The target is a SpoIIAA-like protein from Pontibacter arcticus.

Target sequence: MLQLELIFHNDALTVEVDLAKKFIKGVWLRQPTSKEFRKYISLVTEYALAQNITLALYDIRQRSYMEYCDQNWTLKEIFPLFEDKFKKLAYLTSLESLDLMDTLRLQEAQYTAKYPNKTFQIEHFLEEEKALEWLFE

Starting nanobody, numbered sequentially along the chain: QVQLVESGGGLVQSGDSLRLSCTASGRISKILYMGWYRQAPGKRRELVADIFSNGTINYADSVKGRFTISRDNTKDTVYLQMNSLKPEDTAVYYCNAIFLEGLGEYWGKGTQVTVSS

In silico complex, binder last:
Amino acid sequence: MLQLELIFHNDALTVEVDLAKKFIKGVWLRQPTSKEFRKYISLVTEYALAQNITLALYDIRQRSYMEYCDQNWTLKEIFPLFEDKFKKLAYLTSLESLDLMDTLRLQEAQYTAKYPNKTFQIEHFLEEEKALEWLFE
Amino acid sequence: QVQLVESGGGLVQSGDSLRLSCTASGRISKILYMGWYRQAPGKRRELVADIFSNGTINYADSVKGRFTISRDNTKDTVYLQMNSLKPEDTAVYYCNAIFLEGLGEYWGKGTQVTVSS
Repeated sequence: MLQLELIFHNDALTVEVDLAKKFIKGVWLRQPTSKEFRKYISLVTEYALAQNITLALYDIRQRSYMEYCDQNWTLKEIFPLFEDKFKKLAYLTSLESLDLMDTLRLQEAQYTAKYPNKTFQIEHFLEEEKALEWLFE
Repeated sequence: QVQLVESGGGLVQSGDSLRLSCTASGRISKILYMGWYRQAPGKRRELVADIFSNGTINYADSVKGRFTISRDNTKDTVYLQMNSLKPEDTAVYYCNAIFLEGLGEYWGKGTQVTVSS
């Protein structure tokens, strides 16, 4: 059973952790601006790495898209920080969201020959229970 | 308890300069982020400039080229050098910091900047 502690909350993002299970959950409450996206992804990432968190769930169902420049920024500046430290990243999404296609691009890019050491897995889910089953298998 | 104390606000004329400072004190974990925000009467609080622990700096378009943010890590202090001030810069300026421990977010009480024409 997860025992989540709320560590951050504003009008854009809620962040909860279970430190014993090395798990972090971020819930986007609305579409962020590019500046908000980069600010909070940077902060959550630095926190997670400092706490030796290895499993992440981002609920993006209230997010509509990820700007192409932000996708590139994530691939260039964020995902390399996860190398050999994170195990799994789950996106909780919806079929109506263009953000699904944007995060699928991130998943595909992670497996290209440019990243010869596969260090963590990315998967997409429509239901939180299935995402959690996968994260903790 | 962490406290953020701003200083350096005041009344100046258009074209003048001011330098704001914000010092964090108390039980301080690693500072991940420090930023300056401002709020004019009847408007929403907006980002002016910020600086991340990795040295990344961002500016609002309206202040780019006129304002400079810098940080003195030895004193846990962030500065905002405001040059070529305009009446549109009139606002309460707030310091914001986010710390590693618990992603703790703190705000200062604000300092008034008033620019007369």

All structures and binding outcomes here are computed predictions, and none has been tested by experiment.

The first design, L32I+S53I+G102N, is predicted to weaken binding greatly. In the starting nanobody, CDR1 residue L32 rests against target L43 and E46, CDR2 residue S53 hydrogen bonds to E46, and CDR3 residue G102 grazes target I7 and Y47. Isoleucine lacks the serine hydroxyl, but the mutant has no reliable modelled pose, so the cause is uncertain. The starting nanobody remains the template, the best design so far on which new mutations are made.

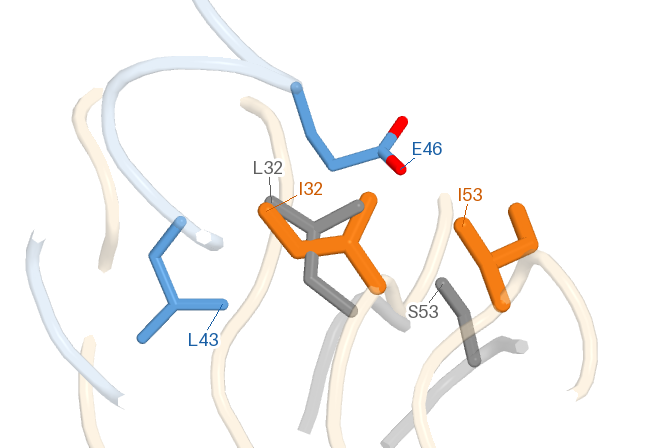
L32I and S53I beside target L43 and E46, with old side chains gray, new ones orange and target residues blue. Only one of the repeated predictions is pictured each time, with dashes for its possible hydrogen bonds; the description keeps to bonds found in a majority of the models.

L32I+F52Y+N54H is expected to reduce affinity. The template's F52 lies against target K39 and S42, while its N54 has no stable partner. This mutant cannot be placed with confidence either. It shares L32I with the previous design, but neither isolates that mutation, and the template stays.

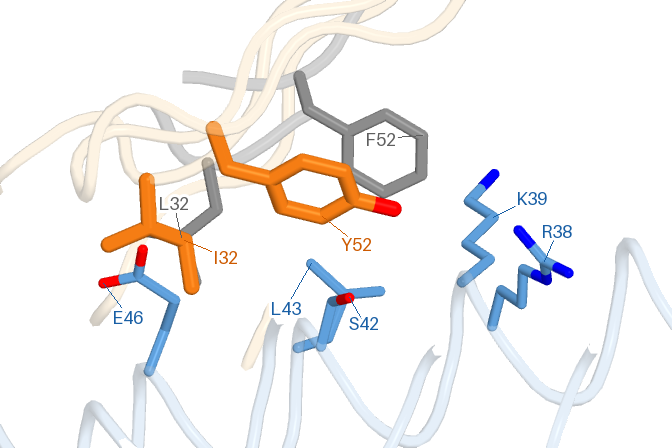
F52Y and L32I near target R38, K39, S42, L43 and E46.

With L32F+S53L+Y59N, binding is predicted to weaken sharply. The design puts a bulky ring where binder L32 meets target L43 and E46, and again removes the hydroxyl that bonds to E46. Binder Y59 only brushes target K35, so it has less to lose. No dependable pose shows which change matters, and none is kept.

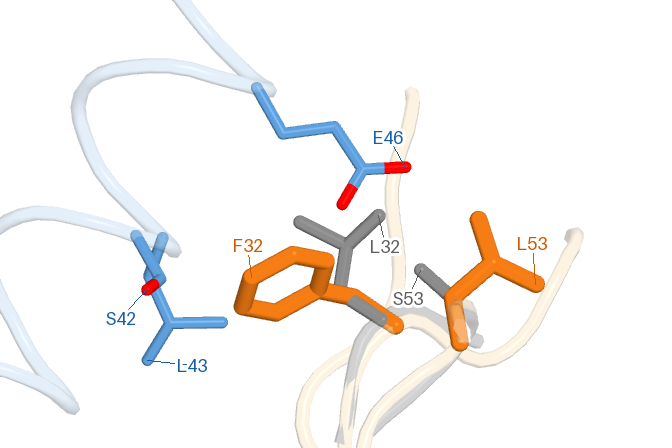
L32F and S53L laid onto the template's pose, near target S42, L43 and E46.

K30R+Y59E+L100F is expected to leave affinity about the same. Binder K30 forms a salt bridge with target E46, which R30 fails to keep despite having the same charge, and binder E59 finds no steady contact. Meanwhile, F100 retains the leucine's contacts with target Y47 and A50 and adds Q51, and binder E105 gains a salt bridge to target K39. Gains and losses may cancel, and the template is unchanged.

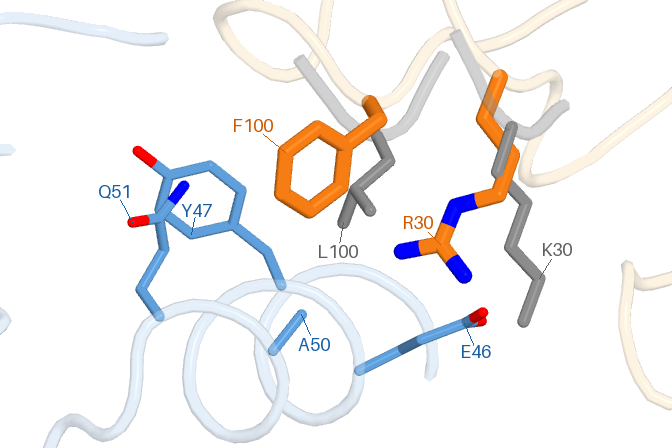
L100F and K30R beside target E46, Y47, A50 and Q51.

S53G+N54H+L103F is predicted to strengthen binding. G53 gives up the serine's hydrogen bond to target E46, but H54, replacing an idle asparagine, makes both backbone and side-chain hydrogen bonds with E46 and nestles against it and target L81. In CDR3, F103 covers the same hydrophobic patch as the leucine did: target I7, F8, L43 and Y47. The histidine's contacts plausibly outweigh the loss of binder K30's salt bridge and binder Y37's hydrogen bond to target K39, though the mutations share the credit. This design becomes the template.

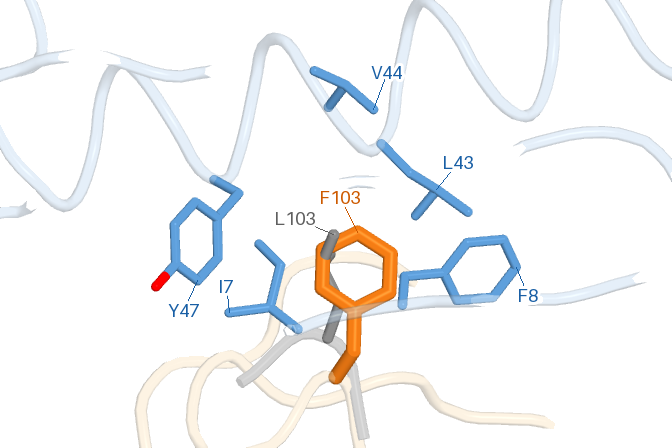
L103F among target I7, F8, L43, V44 and Y47.

On this template, F52V+G53S+L100D is expected to hurt badly. Binder F52 now sits against target S42 and L43, and binder L100 against target Y47, A50 and Q51. Valine offers less surface than the ring, and aspartate brings a charge that is costly to bury. Either could explain the result, but no reliable pose confirms it, and the design is dropped.

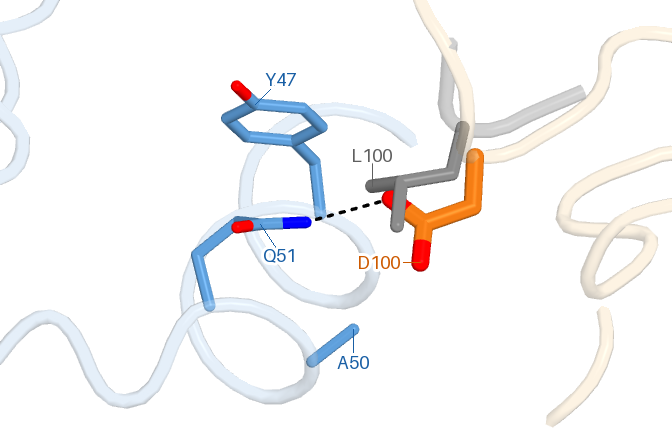
L100D beside target Y47, A50 and Q51.

Much weaker binding is also predicted for L32Y+F52M+L100A. The template's L32 fits against target E46 and Y47, where a tyrosine may be too large, while the other mutations remove a ring and most of a leucine from the interface. The mutant's placement is uncertain, so these remain inferences. The template stands.

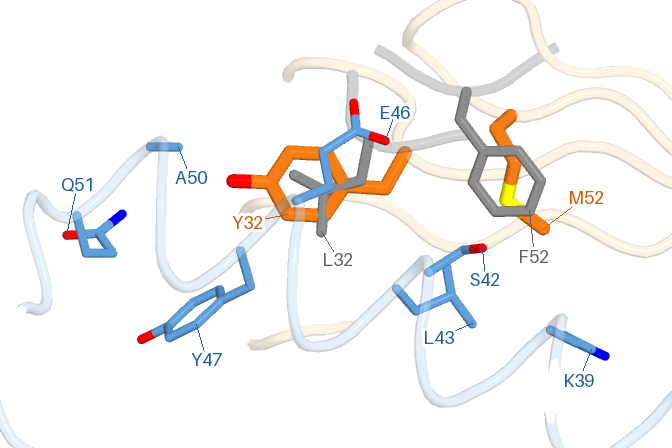
L32Y and F52M near target K39, S42, L43, E46 and Y47.

L32I+G53S+H54N is expected to reduce affinity. Restoring the original CDR2 brings back the older contacts: binder S53 and K30 engage target E46, and binder Y37 bonds to target K39. I32 lies against target L43 and E46, but N54 loses everything the histidine had with target E46 and L81. This suggests that the histidine arrangement is the better one, although L32I clouds the comparison. The template keeps H54.

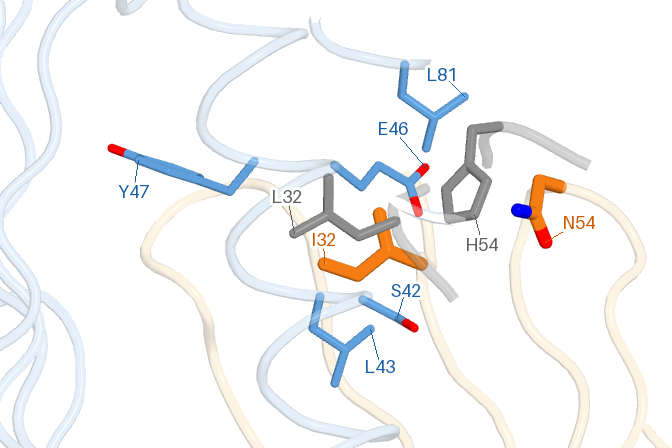
L32I and H54N near target S42, L43, E46, Y47 and L81.

Y33F+G53Y+F103W is predicted to weaken binding. Binder Y33 leans on target K39 and L43, whereas F33 only skims L43. Y53 makes little more contact with target E46 than glycine does. The larger W103 reaches target V15 and V44 but lets go of I7. Extra aromatic bulk does not guarantee a better fit, and the design is set aside.

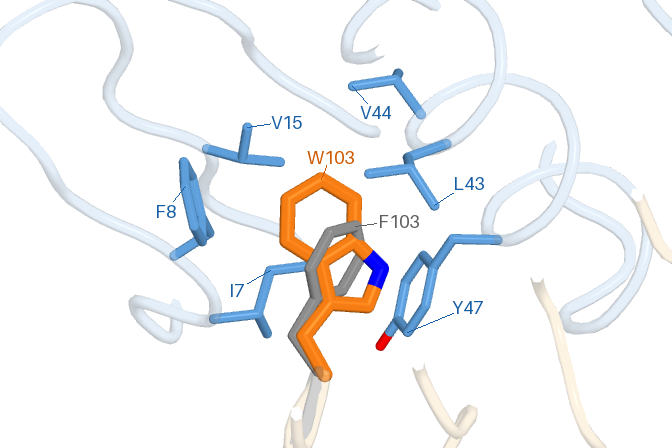
F103W among target I7, F8, V15, L43, V44 and Y47.

For L32I+I98L+F103H, a large loss of affinity is expected. Binder L32 and I98 both change their branching, the latter where it touches target L43, and a polar histidine replaces the phenylalanine on the target's hydrophobic patch. That polarity is a plausible liability, but there is no trustworthy pose to check. The template is retained.

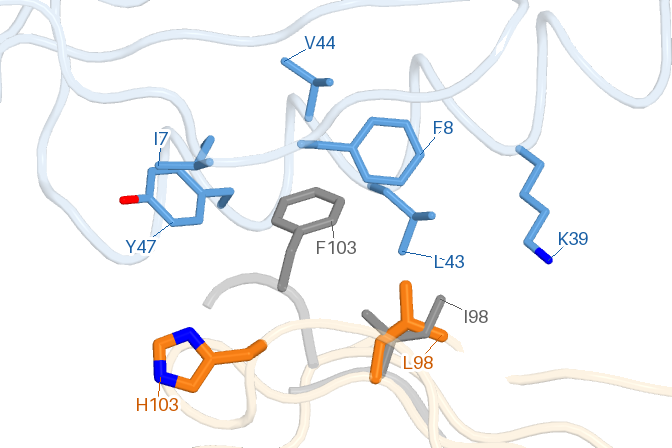
F103H and I98L laid onto the template's pose, near target I7, F8, K39, L43, V44 and Y47.

Y33E+F52L+L100F is predicted to weaken binding severely. A glutamate at binder position 33 might seem suited to target K39, yet the design strips away two rings that contact target L43, and no clear binding mode emerges. Since L100F appeared earlier in a neutral design, suspicion leans toward the other two mutations. None is carried forward.

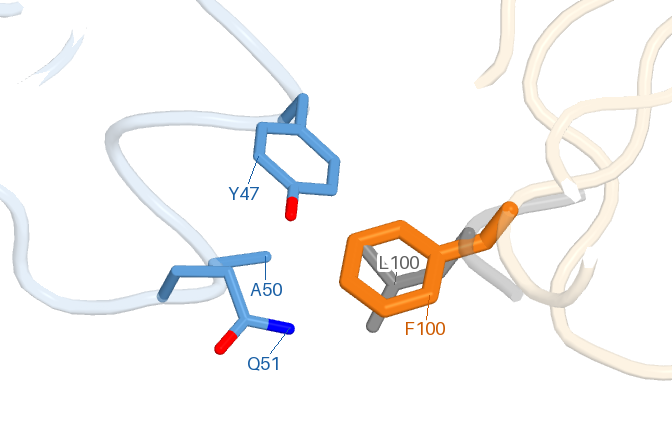
L100F beside target Y47, A50 and Q51.

F52Y+G55I+G102N is expected to enhance affinity. Where binder G55 had no steady contact, I55 presses against target S42, T45, E46, I78 and L81 and makes a backbone hydrogen bond with E46. Y52 keeps the ring's contacts with target S42 and L43 and adds E46, while N102 only brushes target L6 and I7. Neighbors gain too: binder G53 and T56 form hydrogen bonds with target E46 and E77, respectively, and binder H54 reaches target L49. CDR2 appears to settle more fully onto the target's helices, and all three mutations enter the template.

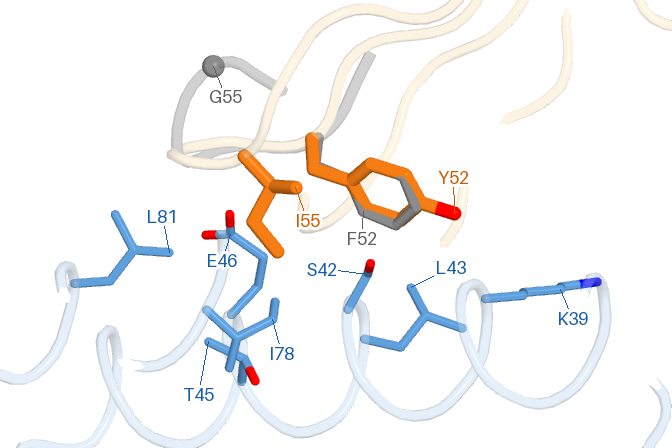
F52Y and G55I near target S42, L43, T45, E46, I78 and L81.

G53I alone is predicted to strengthen binding. I53 preserves the backbone hydrogen bond with target E46 and adds side-chain packing against it, which apparently outweighs binder I55's lost contacts with target T45 and L81. Even a charged residue such as glutamate has a short hydrocarbon stem to pack against. Isoleucine also occupied this position in the first design, but there it displaced a bonding serine and came with other mutations, so context probably matters. I53 joins the template.

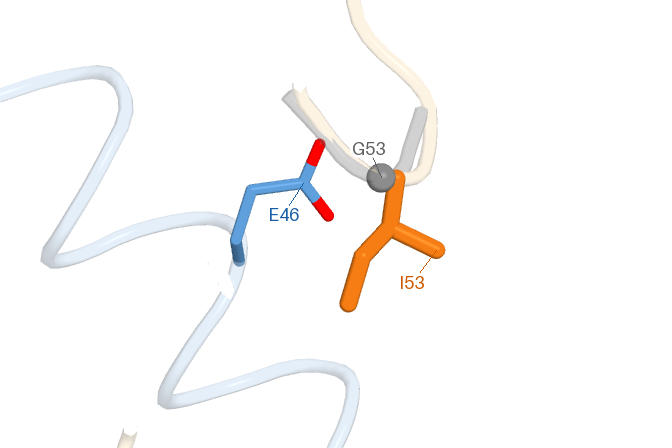
G53I beside target E46.

I55T+L100G+F103Y is expected to hurt considerably. Threonine is smaller and more polar than the isoleucine against target S42, E46 and I78. Glycine removes the side chain that meets target Y47 and Q51, and tyrosine brings a hydroxyl to the hydrophobic patch. With several packing sites altered and no reliable pose, the blame cannot be divided. The template stays.

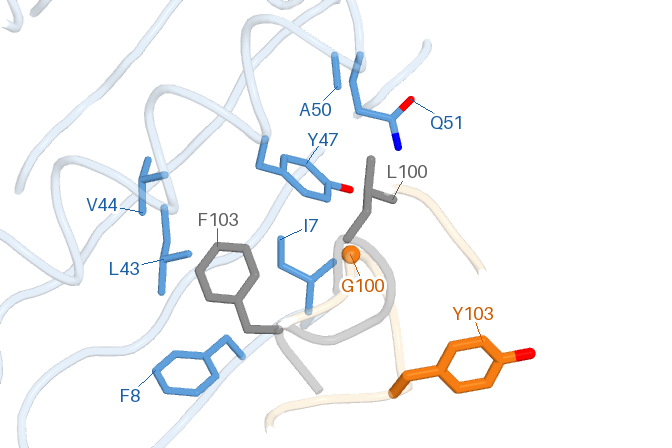
F103Y and L100G laid onto the template's pose, near target I7, F8, L43, V44, Y47, A50 and Q51.

With H54Y+T56H+E105D, affinity is expected to fall steeply. Y54 retains the histidine's packing and backbone bond but loses its side-chain hydrogen bond with target E46. H56 still bonds to target E77, though without the threonine's backbone bond, and D105 stays at the fringe near target K39. Binder Y52 and I53 also lose packing against target L43 and E46, respectively. The geometry of CDR2 seems sensitive, although these modest changes do not fully explain so large a drop. The design is discarded.

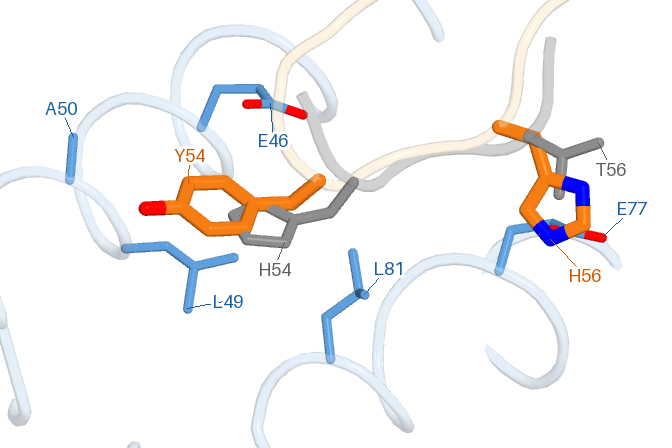
H54Y and T56H near target E46, L49, A50, E77 and L81.

Y52S+I98M+F103Y is predicted to weaken binding. S52 gains a hydrogen bond to target E46 but gives up the ring's contacts with S42 and L43. M98 extends to target F8, while Y103 holds only target I7 and F8, losing L43, V44 and Y47, perhaps because its hydroxyl resists burial. Binder I55 and T56 also lose hydrogen bonding, and the template is kept.

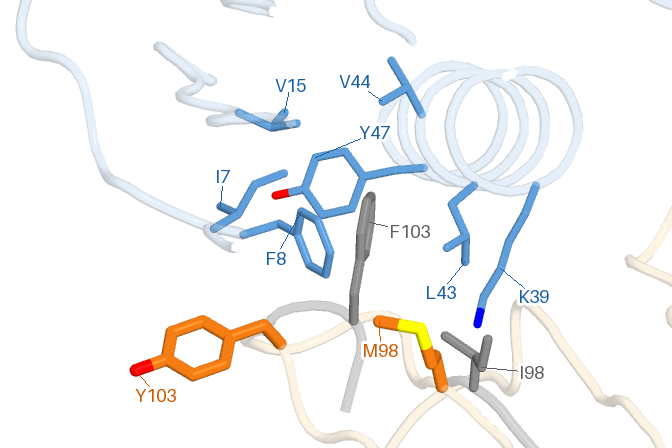
F103Y and I98M near target I7, F8, V15, K39, L43, V44 and Y47.

The best design is therefore the template produced by G53I. Relative to the starting nanobody it carries F52Y+S53I+N54H+G55I+G102N+L103F, and it is predicted to bind far more strongly, with a confidently modelled interface.

Final sequence: QVQLVESGGGLVQSGDSLRLSCTASGRISKILYMGWYRQAPGKRRELVADIYIHITINYADSVKGRFTISRDNTKDTVYLQMNSLKPEDTAVYYCNAIFLENFGEYWGKGTQVTVSS

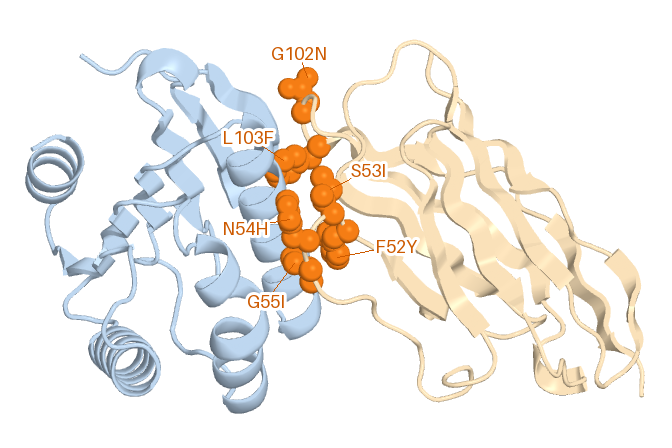
The final complex, with the target pale blue, the binder pale orange and side chains that differ from the start as orange spheres.

The predictions favor a binder that surrounds target E46 with CDR2 and covers the nearby hydrophobic patch with CDR3. In CDR2, that means an aromatic ring at 52 against target S42 and L43, and isoleucines at 53 and 55 that combine packing with backbone hydrogen bonds to E46. Histidine at 54 bonds to target E46 while touching L49 and L81, and threonine at 56 bonds to target E77. In CDR3, the preferred residues are phenylalanine at 103 on target I7, F8, L43, V44 and Y47, isoleucine at 98 on L43, and a sizable nonpolar side chain at 100 on Y47 and Q51. Binder L32 completes the contact with target E46 and Y47, whereas the original salt bridge from binder K30 appears dispensable.

The predictions disfavor designs that replace binder L32, Y33 or H54, remove the ring at 52, make 100 small or charged, or put a more polar or larger ring at 103. Only G53I is tested alone, so the other preferences are inferred from combined mutations and their modelled contacts.